The starting design is a nanobody that lies against a largely helical surface and adjoining loops of its target, a RiboL-PSP-HEPN domain-containing protein from Leptospira. Every structure here is computed, and any effect on binding is a prediction rather than a measurement.

Target sequence: MNKNIFNEEELNSIIDSFNLELDKLLKHDYGKSEEIEFLATHLYIEQITYYAIGAIDNKLEKLNTLKLSFSKIIQLLELISEDIPFIKRYIPLIKELNNIRNEIAHKIGYSKEKTSNFIEKLSKFRYSSFKNPKNLIKKQTDYLKLFKIDYAYNVVVFTVTSEKLHKKIEDMDKILKNPFKDVEIL

Starting nanobody: QVQLQESGGGLVQAGGSLRLSCAVSGSDVSDYNMGWYRQAPGKQREFVASIFLSGSTDYRDSVKGRFTISRDNAKNTVYLQMNSLKPEDTAVYYCNAFALEEGGGFRLYPYWGQGTQVTVSS

Predicted structure:
């Protein structure tokens, strides 16, 4: 019997941040520069990736205390998600995003060619969390929002389907005697 | 309220085939990402296959080419066709459902069936 490393508060925090980012996509919040969108997307994906690693392998629950670089976090995710294709398929694009973010953060200006090519790759990516994902796109940078939301959705799906957290949620449902049909816990 | 009921499990010899069904009630199957997971005794639950809202599919590497997930909207049912079964496929198979609807929020809690046993003998 293993204890979950992510408590209900952490899961609720992830769901709150997910709903906030989803709302931004649905409202097409365009008040920000492309550069800011890349940095914000990278930051969100970094947070979700720390969560994903802890959800996949609870022996790594202290990962946050080690302050590892995002490159090392991505390498670790790649190793432990080998048999989880709906997580694994994001990794090449997350690696490329990290390289672009580093160029933005460390250089005067950034390559418009690289950011445009990356967004084009995102437009061809196979999204799974929405019935009609291209209908959510009004501006090409919306693909950054769509990509991070689709990634976070699949991370949360994995988390709540793992035996460790699934058993915790199932036990809470029994305690409340309230089926979780239409109910948002947040 | 969404309810999922698995069926079609049983005992089969290695090399044989089974088709699992997951009947969905209380909502349309086409509004969910649907998945199959399995759990063998003493092991953690593992991903097997999913069919997404977009209609695209993903499979665990060890079952790719042998298993096929499909969705029949008219019958409100998801299937897992399992061919060339091996003793290592022995497990309880669970269906689940998740939704992320346009204009709606994320649903926190997945819907699960109660599982159906698949046993593959040598």

Numbering is sequential along each chain, not by an antibody scheme. The binder's CDR3 residues F98, L100, F106, L108 and P110 cover a hydrophobic face that includes target I15, F18, Y153 and V160. In CDR2, F52 and L53 meet the target's S128–K131 loop, while framework F47 rests on target P85 and F86. Binder D31, D58 and R60 form salt bridges.

Trial 1 makes the CDR3 changes L108->R and P110->I, which are predicted to be tolerated. The arginine keeps leucine's contacts with target L11 and I15, while adding a salt bridge to E8 and a hydrogen bond to N12. Isoleucine meets target V160 as proline did. The added polar contacts bring no net gain, and the starting design remains the running best.

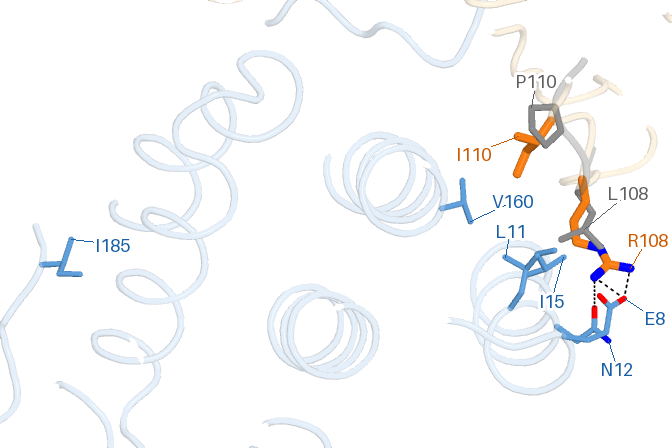
L108->R and P110->I near target E8, L11, I15 and V160, with old side chains gray, new ones orange and target residues blue. Dashes in these pictures mark polar contacts in a single prediction; the text follows the consensus of the predictions, so the two can differ.

In trial 2, S56->D in CDR2 with N96->S, G103->L and Y111->R in CDR3 is predicted to be damaging. Binder S56 hydrogen-bonded to target R126, and the other three had little or no contact. The variant cannot be placed reliably, so contacts do not explain the loss.

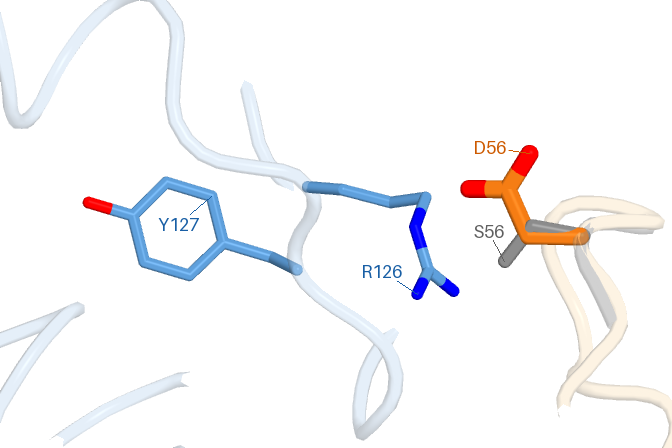
S56->D near target R126 and Y127, with the variant laid onto the earlier pose.

Trial 3 pairs F52->N in CDR2 with Y111->R, and the pair is predicted to be tolerated. Asparagine gives up the ring's contact with target F86, stays against S128 and hydrogen-bonds to the Y127 backbone. Binder R111 reaches target D173 in a new salt bridge. Polar gains may offset lost packing, and the running best is unchanged.

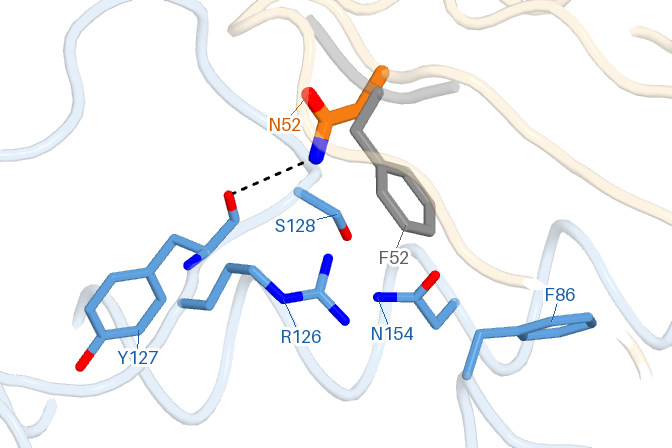
F52->N near target F86, Y127 and S128.

Trial 4 combines S54->N and S56->D in CDR2 with F98->H and F106->L in CDR3, and is predicted to be advantageous. Binder N54 turns a glancing contact into a hydrogen bond with the target Y127 backbone, and D56 pairs with target R126, which binder D58 releases. Histidine, both aromatic and polar, trades contact with target V160 and T161 for hydrogen bonds to Y153. Binder L106 retains target F18, Y153 and V156 but loses I15 and N19. No change can be credited alone, and all four enter the running best.

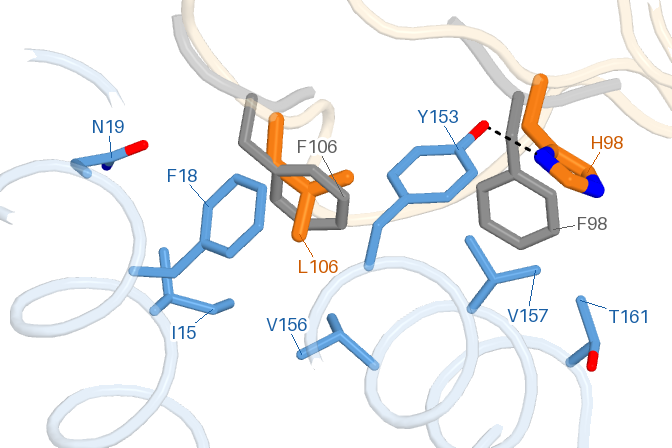
F106->L and F98->H among target F18, Y153, V156 and V157.

The CDR3 changes of trial 5, L100->M and Y111->N, are predicted to be tolerated. Methionine, similarly hydrophobic, keeps leucine's contacts with target F18, S129, F130 and Y153, losing L22. Neither residue at binder position 111 holds the target. The running best stands.

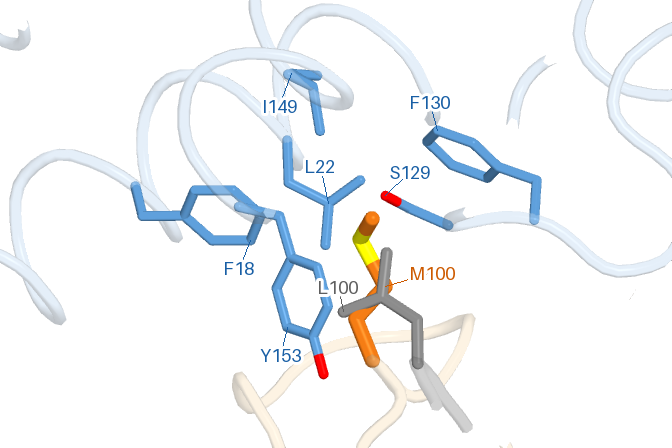
L100->M beside target F18, L22, F130 and Y153.

Trial 6 introduces L100->A and Y109->F, with a damaging predicted effect. Alanine merely grazes target S129, probably leaving unfilled the hydrophobic site that leucine occupied. Binder F109 also loses tyrosine's contact with target I169, so either change may contribute.

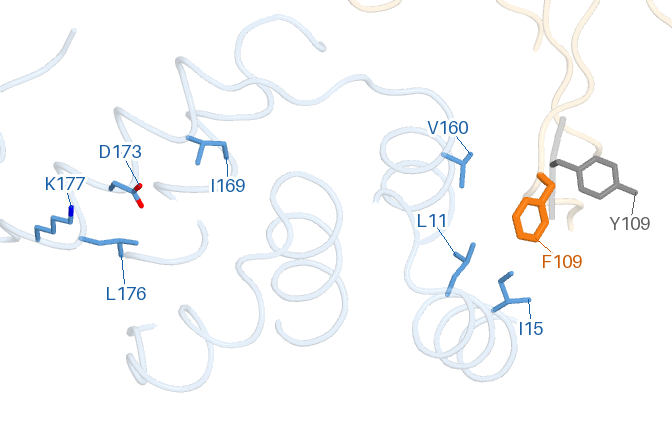
Y109->F with target V160, I169 and D173.

In trial 7, N33->H in CDR1 joins A99->F, G103->W and L108->F in CDR3, and the set is predicted to be damaging. Binder W103 gains a patch around target F130 and I149, F108 spreads from I15 to V160, and F99 keeps a backbone bond to Y153. However, H33 loses asparagine's hydrogen bonds to target S128 and Y153, and the binder repositions. The extra aromatic packing apparently fails to compensate.

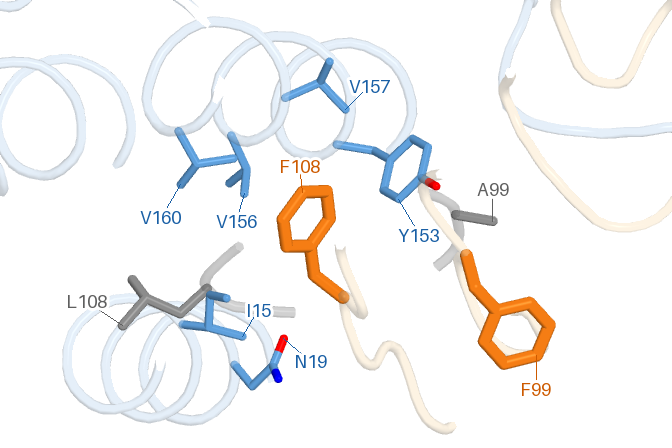
L108->F and A99->F near target I15, Y153 and V157, with the old binder laid onto the new pose.

Trial 8 tests D31->G, N33->E, D56->E and G104->Q across all three CDRs, and is predicted to be strongly damaging. Binder D31 and D56 formed salt bridges to target K131 and R126, N33 supplied hydrogen bonds, and G104 was peripheral. No dependable complex emerges, so disruption of the CDR1 contacts is only a possible cause.

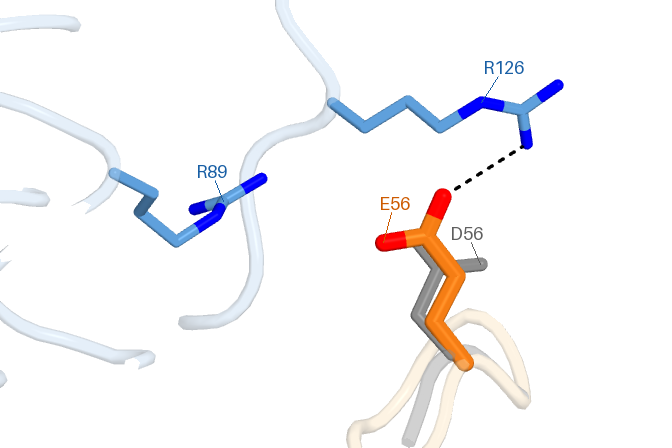
D56->E near target R89 and R126.

For trial 9, H98->N and P110->F in CDR3 are predicted to be tolerated. Asparagine preserves histidine's hydrogen bonds to target Y153, though not its packing against that residue. Phenylalanine extends proline's contacts with target V160 and T161 to I15 and V157, while binder R45 loses target H166. The running best is retained.

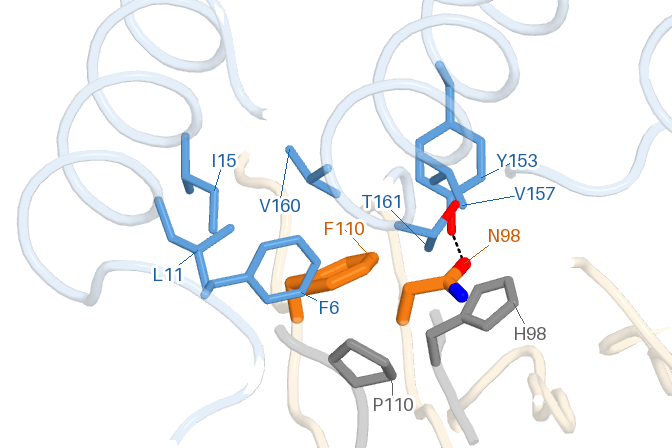
P110->F and H98->N near target I15, Y153, V157 and V160.

Trial 10 makes L53->F in CDR2 and P110->Y in CDR3, a pair predicted to be advantageous. Binder F53 adds target S128 to leucine's contacts with F130 and K131. Binder Y110 keeps target V160 and T161 and reaches L11 and I15, and L100 gains a backbone-to-backbone hydrogen bond with target S129. The larger rings plausibly cover both patches more fully, and both join the running best.

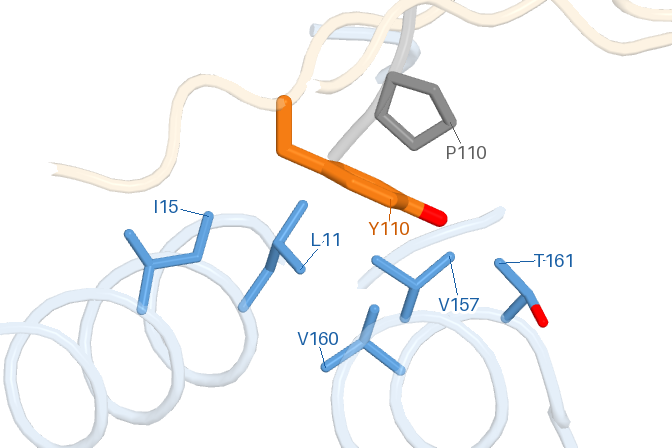
P110->Y among target L11, I15, V160 and T161.

In trial 11, D31->Y, F53->I, L100->P and Y110->F together are predicted to be strongly damaging. Binder Y31 forfeits the salt bridge to target K131, and I53 retains only K131 from the ring's contacts. Proline, which has no backbone NH, loses the bond to target S129 and touches only Y153. Binder F110 leaves target L11 and I15. A loosened hold on the target's S128–K131 loop is a likely cause.

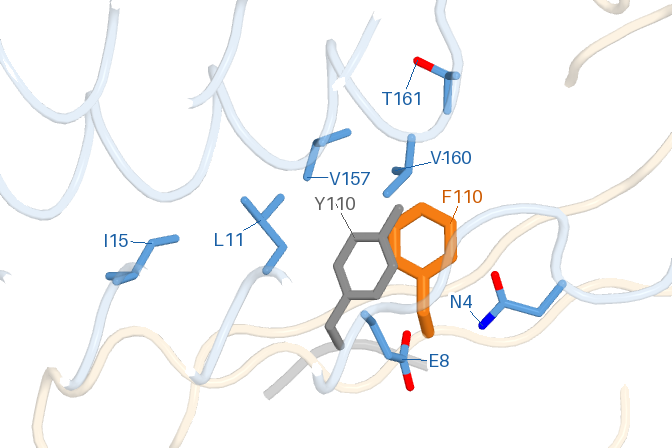
Y110->F with target E8, L11, I15, V157 and V160.

Trial 12 brings N33->L in CDR1 and F53->T in CDR2, and the predicted effect is strongly damaging. Leucine cannot make asparagine's side-chain hydrogen bonds to target S128 and Y153, and the small threonine only brushes the loop that phenylalanine covered. Both changes weaken contact with the same loop, and their shares cannot be separated.

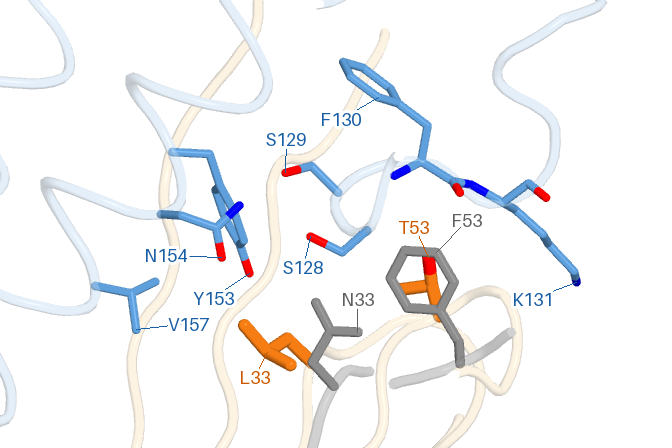
F53->T and N33->L near target S128, F130, K131 and Y153.

Trial 13 combines S30->Y in CDR1 with A99->N, L106->M and L108->D in CDR3, and is predicted to be strongly damaging. Binder positions 30 and 99 remain marginal contacts. Aspartate abandons leucine's site on target I15, F18 and Y153, which probably suits a carboxylate poorly. Binder M106 moves from target L26, F130 and I149 toward the vacated site, and the backbone bond from binder L100 to target S129 disappears.

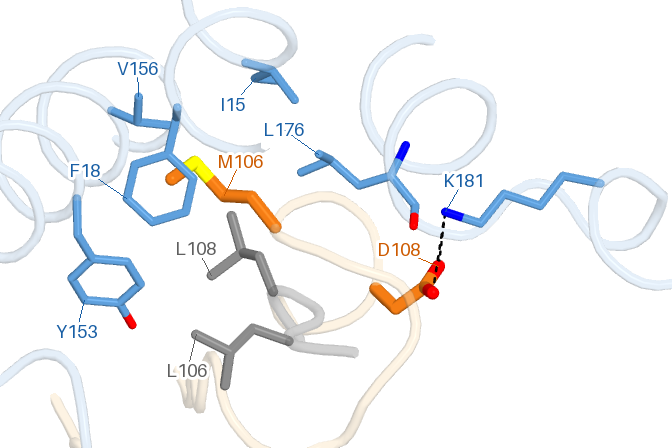
L106->M and L108->D near target I15, F18 and V156, with the old binder laid onto the new pose.

Trial 14 makes S30->F, N54->E, H98->T and L100->N, spanning the three CDRs, and is predicted to be damaging. Binder positions 30 and 54 touch little before or after. Binder T98 keeps a hydrogen bond to target Y153 but loses the backbone bond and packing there. Binder N100 bonds to target S129 but loses L22, placing a polar amide in a site that seems to prefer hydrocarbon.

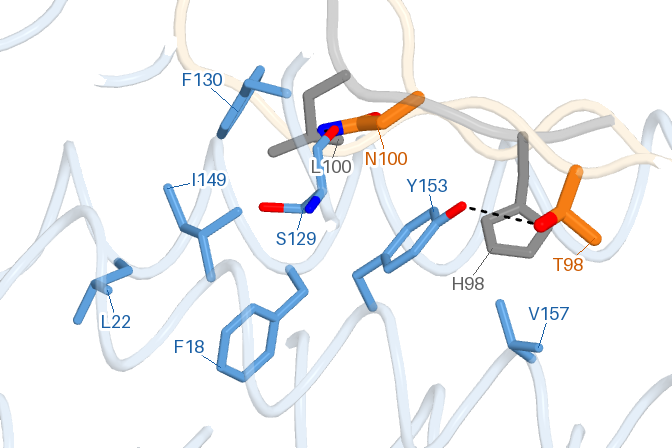
L100->N and H98->T near target L22, S129, F130 and Y153.

In trial 15, D56->S in CDR2 and A99->I in CDR3 are predicted to be advantageous. Restoring serine removes the salt bridge to target R126, and isoleucine only skims target S128–F130 and Y153. These contacts do not explain the gain, although binder E102 newly hydrogen-bonds to target N132, and binder D61 to target D83. Both changes are carried forward.

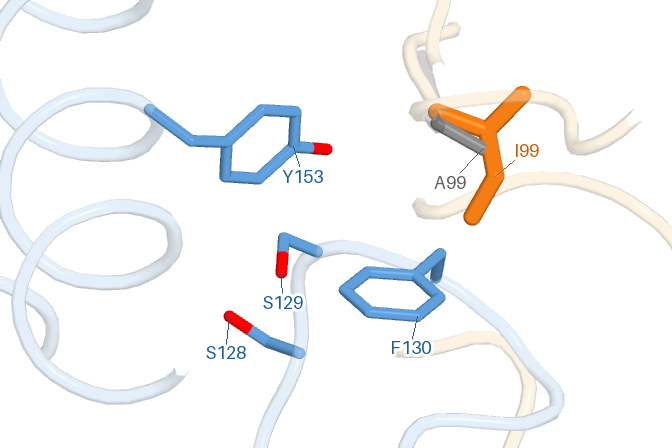
A99->I beside target S128, S129, F130 and Y153.

This variant is the best overall, with a confidently modelled interface and a large predicted advantage over the start. It carries L53->F, S54->N, F98->H, A99->I, F106->L and P110->Y.

Final nanobody: QVQLQESGGGLVQAGGSLRLSCAVSGSDVSDYNMGWYRQAPGKQREFVASIFFNGSTDYRDSVKGRFTISRDNAKNTVYLQMNSLKPEDTAVYYCNAHILEEGGGLRLYYYWGQGTQVTVSS

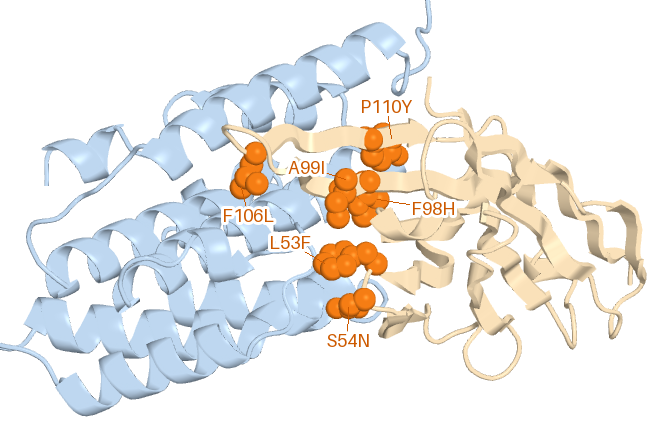
The final complex, with the target pale blue, the binder pale orange and side chains differing from the start as orange spheres.

The predictions favor a binder that covers the target's hydrophobic helical face while holding its S128–K131 loop. On the helices, they favor leucine or methionine at binder position 100, leucines at 106 and 108, tyrosine at 110, and histidine or asparagine at 98 to hydrogen-bond with target Y153. At the loop, they favor binder F53 for packing, N33 for hydrogen bonds and D31 opposite target K131. Framework F47, D58 and R60 stay against the target's D83–R89 stretch, whereas a salt bridge from binder position 56 appears dispensable.

The predictions disfavor replacing binder D31 or N33, putting isoleucine or threonine at 53, alanine, proline or asparagine at 100, or aspartate at 108. Because changes always came in groups, each of these preferences is an inference.